# A nanobody against the Spo0A C-terminal domain

The target is a Eubacteriales protein containing the C-terminal domain of the sporulation initiation factor Spo0A. Its site is mostly helical and mixes aromatic side chains with charged ones, many of them acidic.

Target sequence: MSTVSNRAINDYLSEVGIYHSSRAYEFLLIGIRAILDGAVDRYRAGAIYDYVANQAGVKSDQVDRAIRQAIRKTASPISNKEFLIRAADELKFTADANAFLFAGPSESSG

Starting nanobody, 116 residues: QVQLQESGGGLVQPGGSLRLSCAASGDVLSIVGIGWYRQSPGKQRELVATITWFGITNHVYSVKGRFTISRENAKNAWYLQMNSLKPEDTGVYYCHARLSDVPDSWGQGTQVTVSS

Predicted starting complex, target first:
Amino acid sequence: MSTVSNRAINDYLSEVGIYHSSRAYEFLLIGIRAILDGAVDRYRAGAIYDYVANQAGVKSDQVDRAIRQAIRKTASPISNKEFLIRAADELKFTADANAFLFAGPSESSG
Amino acid sequence: QVQLQESGGGLVQPGGSLRLSCAASGDVLSIVGIGWYRQSPGKQRELVATITWFGITNHVYSVKGRFTISRENAKNAWYLQMNSLKPEDTGVYYCHARLSDVPDSWGQGTQVTVSS
Repeated sequence: MSTVSNRAINDYLSEVGIYHSSRAYEFLLIGIRAILDGAVDRYRAGAIYDYVANQAGVKSDQVDRAIRQAIRKTASPISNKEFLIRAADELKFTADANAFLFAGPSESSG
Repeated sequence: QVQLQESGGGLVQPGGSLRLSCAASGDVLSIVGIGWYRQSPGKQRELVATITWFGITNHVYSVKGRFTISRENAKNAWYLQMNSLKPEDTGVYYCHARLSDVPDSWGQGTQVTVSS
């Protein structure tokens, strides 16, 4: 169970150039959330697409295609799986850095 | 593994500028993000700024407008540009790398002293 909010995911997608008008937006939100929450095997792209497709009521190849098209338009065109994993990792990095600042030297604050 | 080598610290007068560098070597593609932290004598280590692999930056309020974290185009170096330095910015500055699936890496630290 991740402490990264959906708002944080939304802000992240906007910063990298993926907006609410994109069909891939919903798919990316669901996929990144699933990785952060440990609901899917993040190293198996098919598992991620199946999970997203099931949640969104579409087919897995529609998920794959929509995400690929959206990512190709960003400044860092990488594979769908690499993007999803990096987005989840970067969101967690930001959350951990903020917790480090507020937690201070105590490890019991979590 | 990733090794981090910091440079650019030194002694500077109030109002001056310094640019810290963090050079990474090893498995640099595993880097998720870079942070600069600082520790003043008698205080806890504190976050200064972060930058993600995609280039999303954050700065703590006390340095906003004065410090800028950035990444070199070649991907192996990161910078902290420090302008309008104040005595309270004095401390040891550490580069930190979050890595994918392995423990984080820390640099050795570089001293920044802001004094008349």

All structures and changes in binding here are computed, and none is confirmed by measurement. Numbering runs sequentially along each chain and follows no antibody scheme. Target residues are labelled as such, and all others belong to the binder, whose binding loops are CDR1, CDR2 and CDR3.

Each trial mutates the reference, meaning the best design so far. Its mutations carry forward only if predicted binding improves.

## Around target F93

Trial 1 changes G to Y at position 33, N to D at position 58 and S to Y at position 100. G33 in CDR1 grazes target F93, N58 in CDR2 has no steady partner, and S100 in CDR3 brushes target D89. The short version: much worse predicted binding. No reliable pose emerges. A tyrosine may not fit where glycine lies against the target's ring, but the three mutations cannot be separated.

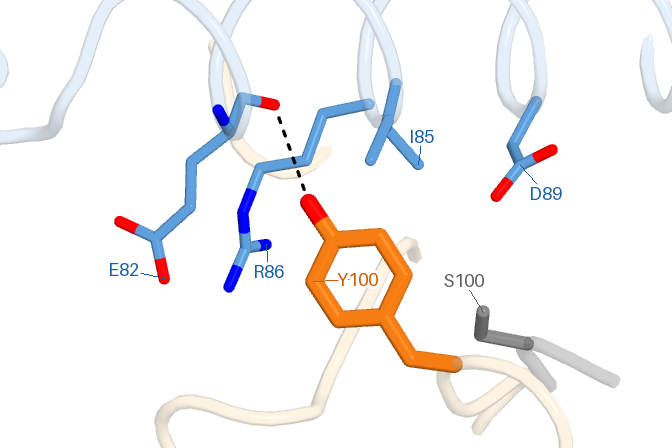
S to Y at position 100 near target E82, R86 and D89, with the old side chain gray, the new one orange and the target's residues blue. Only one of the repeated predictions is pictured each time, with dashes for its possible hydrogen bonds; the description keeps to bonds found in a majority of the models.

Trial 2 changes G to D at position 35 and W to K at position 53. G35 lightly touches target F93, while W53 rests against target R86. Bottom line: far poorer computed binding. The complex cannot be placed with confidence. Plausibly, aspartate is costly beside a nonpolar ring, and lysine repels the arginine that tryptophan accommodates.

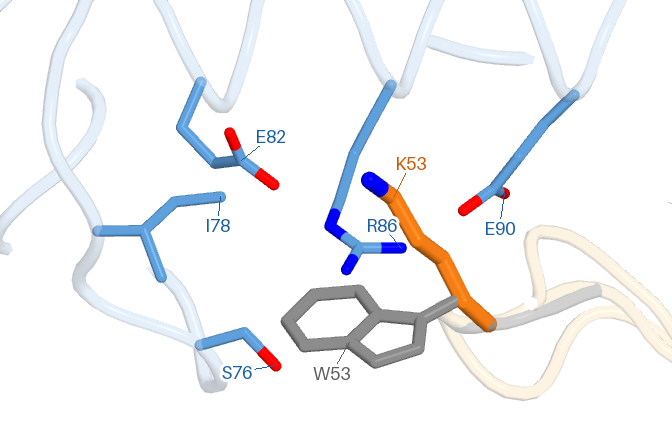
W to K at position 53, laid onto the reference pose, near target E82, R86 and E90.

Trial 3 changes G to V at position 33, G to I at position 35 and I to L at position 51. All three original residues just reach target F93. In summary, this is a large predicted setback. No dependable pose results. Since the replacements are all hydrophobic, the trouble may lie in space or backbone shape.

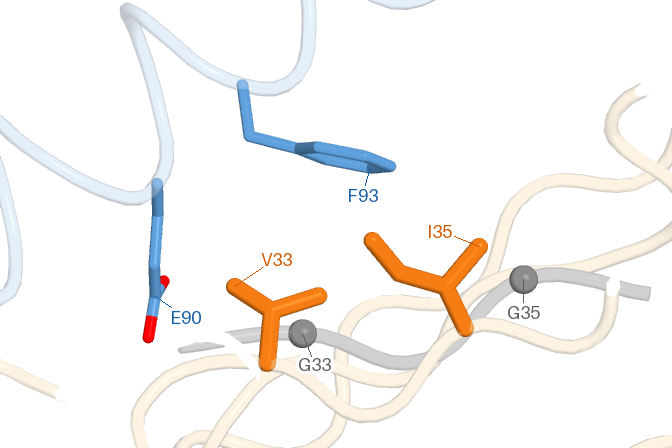
G to V at position 33 and G to I at position 35, beside target E90 and F93.

## The charged patch and the CDR2 flank

Trial 4 changes I to V at position 31 and V to R at position 32. The I31 backbone hydrogen-bonds to target R86, and V32 lies against target D89 and E90. In this mutant, predicted binding is diminished. R32 forms a salt bridge with target D89 but also presses against target R86, which V31 only grazes. Framework L47 gains contact with target L101. Repulsion between the arginines and the lost hydrogen bond may outweigh these gains.

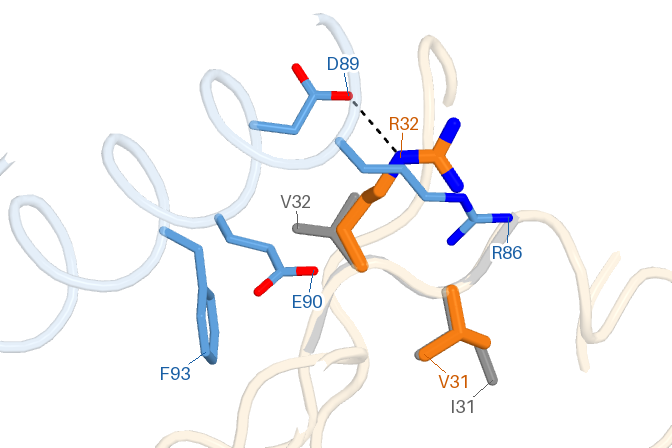
V to R at position 32 and I to V at position 31, near target R86, D89 and E90.

Trial 5 changes F to Y at position 54 and I to R at position 56. F54 nestles among target Y12, V16, S76, F83 and E90, while I56 leans on target Y12 and E15. Relative to the reference, the variant is expected to bind worse. R56 pairs with target E15, and Y54 keeps the backbone hydrogen bond to target E90 but loses target S76 and F83. Framework Y37 also loses target F100. The new charge pair apparently fails to repay the looser packing.

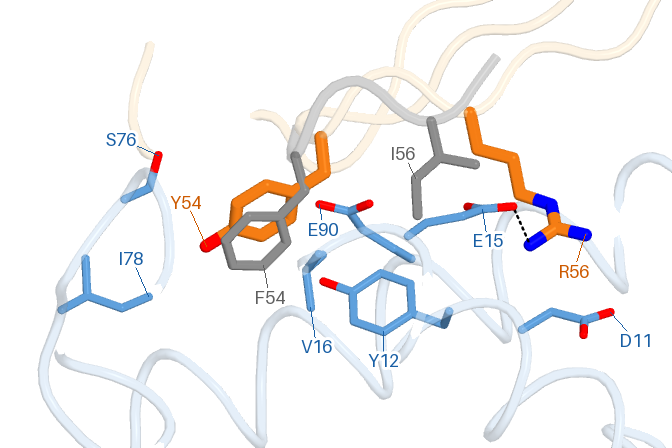
F to Y at position 54 and I to R at position 56, near target Y12, E15, V16 and E90.

Trial 6 changes S to D at position 30, S to R at position 100 and D to G at position 101. S30 has no lasting contact, S100 skims target D89, and D101 hydrogen-bonds to target Y43. The short version: better predicted binding, so this becomes the reference. R100 forms a salt bridge with target E82 and lies along target R86 despite their like charges. Neither D30 nor G101 holds a steady contact. Arginine's long reach is a plausible cause, though no mutation is tested alone.

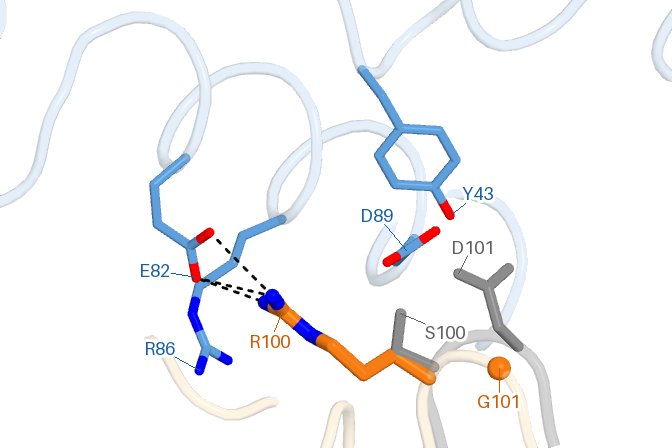
S to R at position 100 and D to G at position 101, near target Y43, E82, R86 and D89.

Trial 7 changes L to I at position 29, I to T at position 51 and R to L at position 100. The L29 backbone hydrogen-bonds to target R86, I51 grazes target F93, and R100 pairs with target E82. Bottom line: much poorer predicted binding. There is no trustworthy pose to inspect. Leucine cannot form a salt bridge, and the other mutations might disturb their loops.

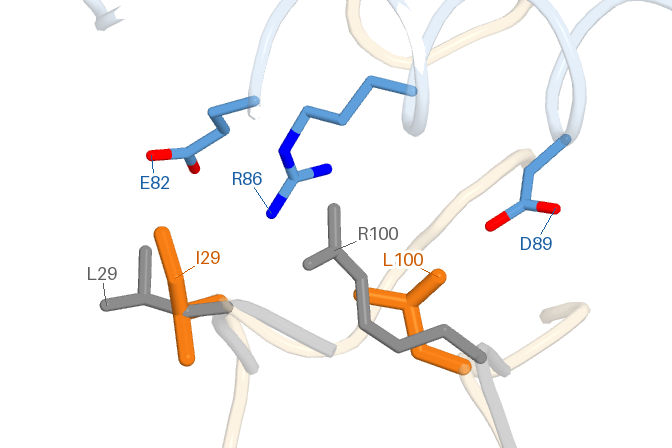
R to L at position 100 and L to I at position 29, near target E82, R86 and D89.

Trial 8 changes L to N at position 29 and I to P at position 31. Both original residues hydrogen-bond to target R86 through their backbones. In summary, this is a predicted improvement, and both mutations join the reference. N29 has no steady contact and P31 only brushes target R86, but D30 between them now forms a salt bridge with that arginine. F54 also gains packing against target Y12, and R98 against target D96. Proline restricts the backbone, so the pair may reshape CDR1 in a way that presents D30 to the target.

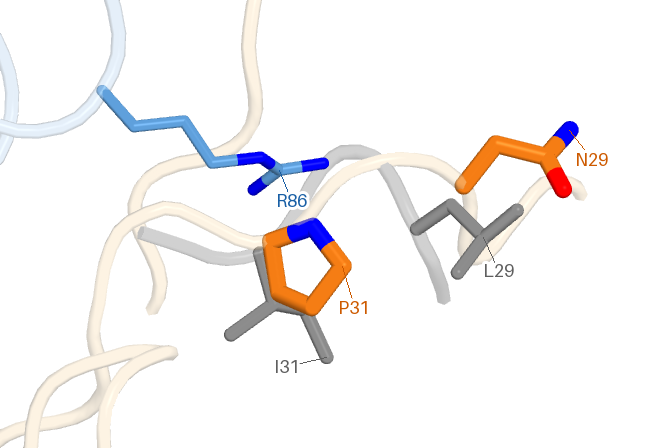
I to P at position 31 and L to N at position 29, beside target R86.

## CDR3 and the face bearing target F93 and D96

Trial 9 changes R to Y at position 98 and P to E at position 103. R98 lies against target F93 and forms a salt bridge with target D96, while P103 has no regular partner. In this mutant, computed binding is sharply diminished. Y98 contacts target F93 and F102 but cannot pair with the aspartate, E103 finds no partner, and H96 loses target F93. L47 and I56 gain contacts with target N98 and V16, respectively, yet extra packing seems a poor substitute for the charge pair.

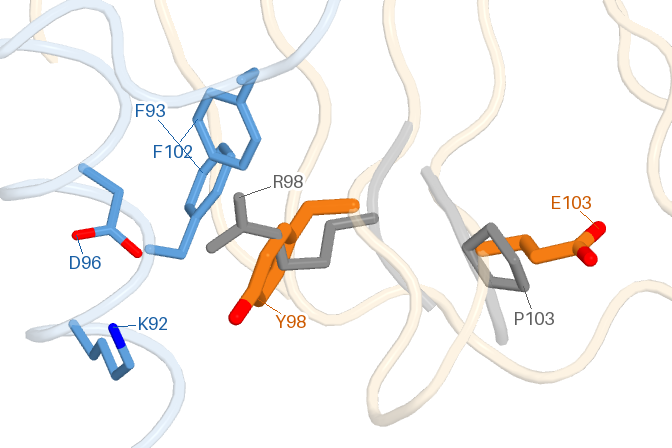
R to Y at position 98 and P to E at position 103, with the old binder laid onto the new pose, near target F93, D96 and F102.

Trial 10 changes G to P at position 35 and R to L at position 98. G35 skims target F93, and R98 engages target F93 and D96. Relative to the reference, the variant is predicted to bind far worse. Both new residues meet target F93, and L98 reaches target A97, but the pose shifts. Y37 gains target L101, while H96 leaves target F93, N58 loses a hydrogen bond to target N98, and the salt bridges to target D96 and E82 disappear. These scattered losses probably outweigh the local packing.

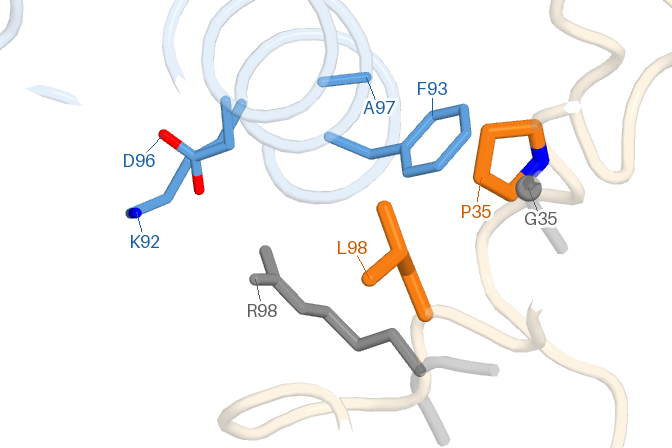
R to L at position 98 and G to P at position 35, near target F93, D96 and A97.

Trial 11 changes G to D at position 33, T to K at position 52 and R to L at position 98. All three originals touch target F93, G33 only faintly. T52 also hydrogen-bonds to target E90, and R98 pairs with target D96. The short version: far worse expected binding. No convincing pose forms. Lysine might seem suited to a glutamate, but fitting new charges beside the aromatic ring could be costly, as could losing R98.

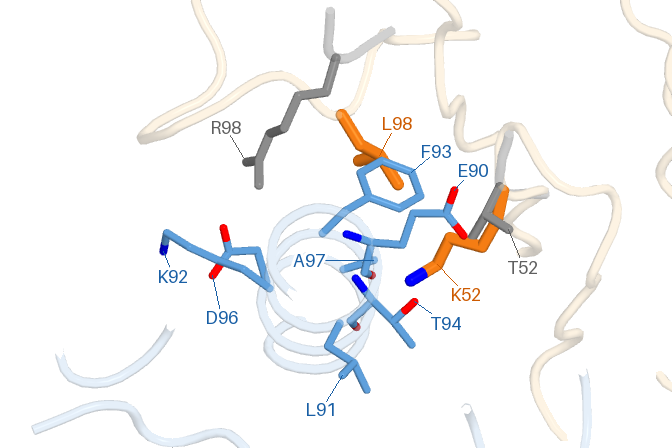
R to L at position 98 and T to K at position 52, laid onto the reference pose, near target E90, F93 and D96.

Trial 12 changes P to W at position 31 and G to M at position 33. P31 makes slight contact with target R86, as G33 does with target F93. Bottom line: much poorer modelled binding. W31 makes a backbone hydrogen bond to target R86, but the D30 salt bridge is lost. M33 settles onto target F93 while T50 and H96 lose it, suggesting that a side chain here displaces existing packing.

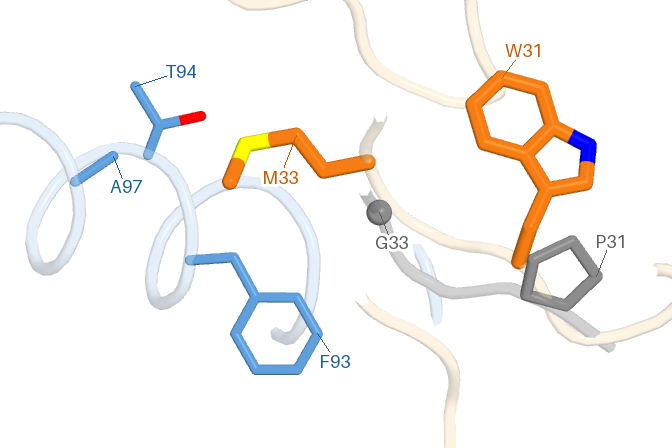
G to M at position 33 and P to W at position 31, with target F93, T94 and A97.

Trial 13 changes G to Q at position 33 and T to L at position 50. G33 grazes target F93, and T50 sits against it. In summary, this is a major predicted setback. The pose is too uncertain to read, but both mutations add bulk beside the same ring, so crowding is a reasonable guess.

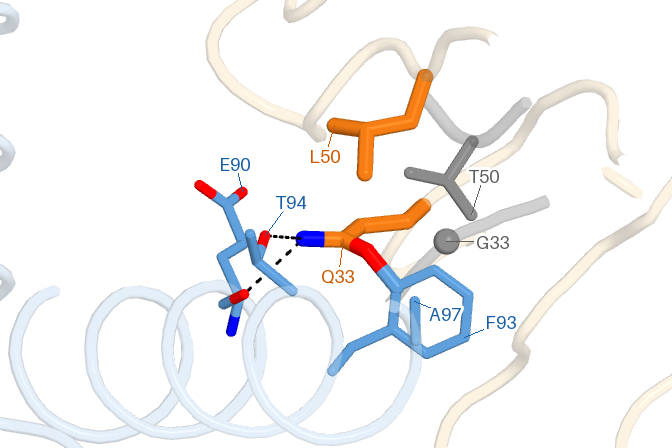
G to Q at position 33 and T to L at position 50, near target E90, F93 and A97.

Trial 14 changes R to S at position 98 and R to Y at position 100. R98 pairs with target D96, and in the present reference R100 pairs with target E82 and D89. In this mutant, predicted binding is diminished. S98 still touches target F93, although H96 no longer does, and Y100 rests on target D89. Neither replacement is charged, so the missing salt bridges are the likely cost. The contacts do not explain why the drop is milder than in the earlier trials that replace R98.

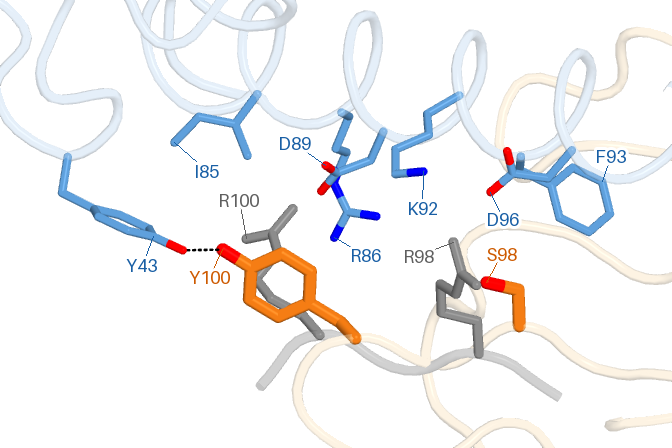
R to Y at position 100 and R to S at position 98, near target R86, D89, F93 and D96.

## The loops along target R86, E90 and F93

Trial 15 changes I to F at position 51, T to N at position 52 and R to F at position 98. I51 brushes target F93, T52 contacts target E90 and F93, and R98 spans target F93 and D96. Relative to the reference, the variant is expected to bind far worse. No reliable complex emerges. The added rings may crowd the interface, and phenylalanine cannot replace arginine's charge.

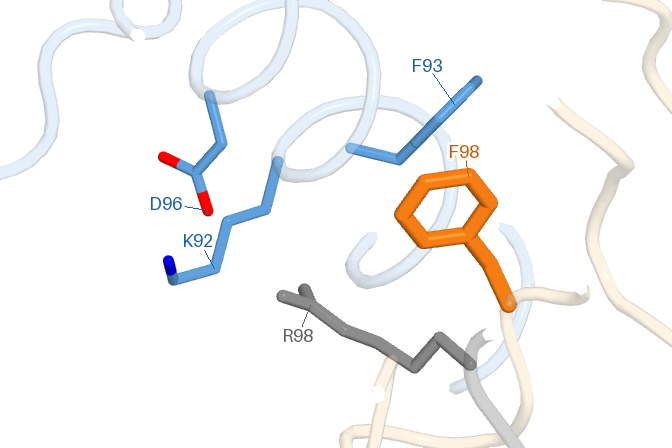
R to F at position 98, near target K92, F93 and D96.

Trial 16 changes W to S at position 53 and R to Y at position 98. W53 lies against target R86, and R98 against target F93 and D96. The short version: much worse predicted binding. S53 hydrogen-bonds to target R86 and E90, and Y98 keeps target F93 without the salt bridge. H96 and R100 lose their packing against target F93 and R86, respectively, while L47 gains target N98. The new hydrogen bonds, which must compete with water, probably cannot offset losing tryptophan's broad face and arginine's charge together.

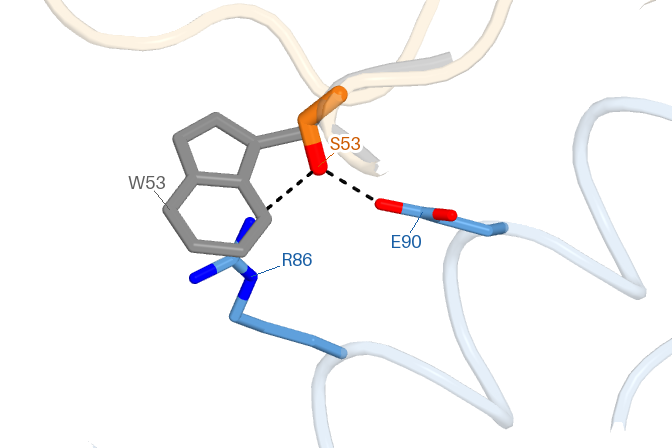
W to S at position 53, beside target R86 and E90.

Trial 17 changes T to V at position 52 and F to I at position 54. T52 hydrogen-bonds to target E90 and touches target F93, while F54 occupies the patch around target Y12, V16 and F83. Bottom line: predicted binding is essentially unaffected, and the reference stays. V52 preserves the packing without the hydrogen bond. I54 trades target S76 and F83 for target E15 and keeps the backbone bond to target E90. D30 and R100 lose their hold on target R86, and R98 nears positively charged target K92. Similar shape at 52 and nonpolar character at 54 may be enough to absorb these changes.

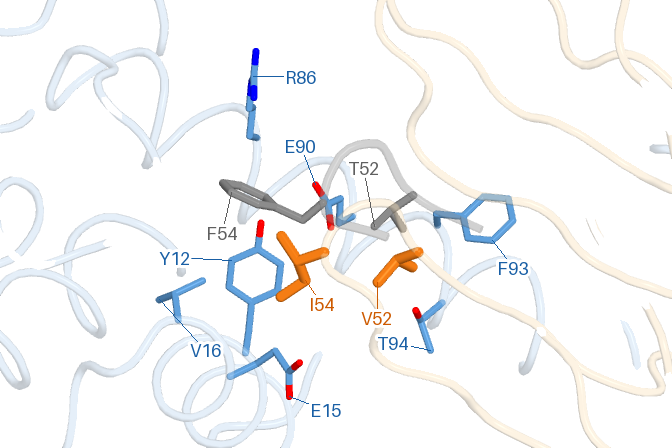
F to I at position 54 and T to V at position 52, near target Y12, E15, V16, E90 and F93.

Trial 18 changes I to T at position 56 and R to I at position 98. I56 rests on target Y12 and E15, and R98 holds target F93 and D96. In summary, this is a large computed setback. No pose is dependable, but reduced nonpolar surface at 56 and lost charge at 98 could both contribute.

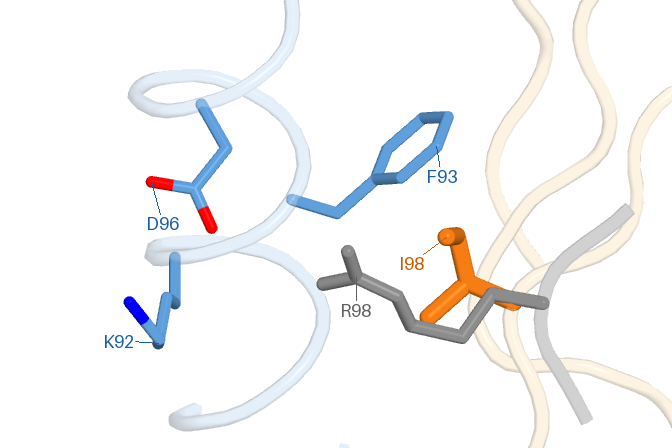
R to I at position 98, near target K92, F93 and D96.

Trial 19 changes G to V at position 33 and R to Y at position 100. G33 just reaches target F93, and R100 pairs with target E82 and D89. In this mutant, predicted binding is greatly diminished. No credible pose remains. Because Y100 still allows a pose in trial 14, suspicion falls mainly on V33.

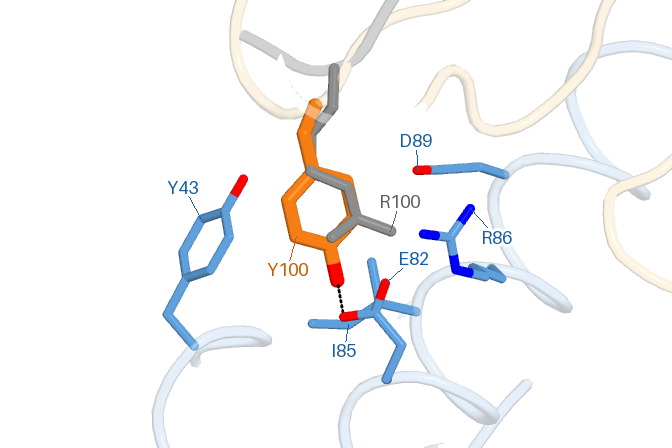
R to Y at position 100, near target E82, R86 and D89.

## The whole interface

The best design comes from trial 8 and is predicted to bind far better than the start, with a confidently modelled interface. It carries D30, R100 and G101 from trial 6, together with N29 and P31.

Final sequence: QVQLQESGGGLVQPGGSLRLSCAASGDVNDPVGIGWYRQSPGKQRELVATITWFGITNHVYSVKGRFTISRENAKNAWYLQMNSLKPEDTGVYYCHARLRGVPDSWGQGTQVTVSS

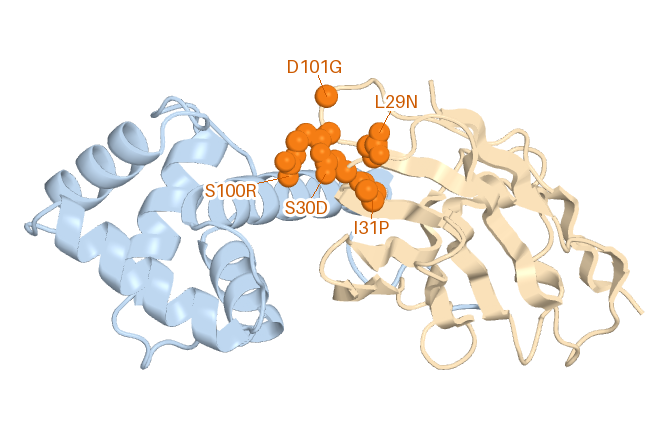
The final complex, with the target pale blue, the binder pale orange and the side chains that differ from the start as orange spheres.

The predictions favor a close fit around target F93, supplied by V32, T50, T52, H96 and R98, with glycines at 33 and 35. Every variant that replaces either glycine fares far worse, although each also carries other mutations. Framework Y37 and L47 extend the packing to target F100 and A97, and N58 hydrogen-bonds to target N98.

Around that center, the predictions favor complementary charges: arginine at 98 for target D96, arginine at 100 for target E82 and D89, and aspartate at 30 in a loop that presents it to target R86. In CDR2 they favor a small branched residue at 52, tryptophan at 53, and nonpolar side chains at 54 and 56. Valine at 52 with isoleucine at 54 does about as well as threonine with phenylalanine.

They disfavor added bulk beside target F93, neutral replacements for the CDR3 arginines, and probably positive charge at 32 or 53 next to target R86. A new contact seems to help little here when it comes at the cost of the surrounding packing and charge pairs.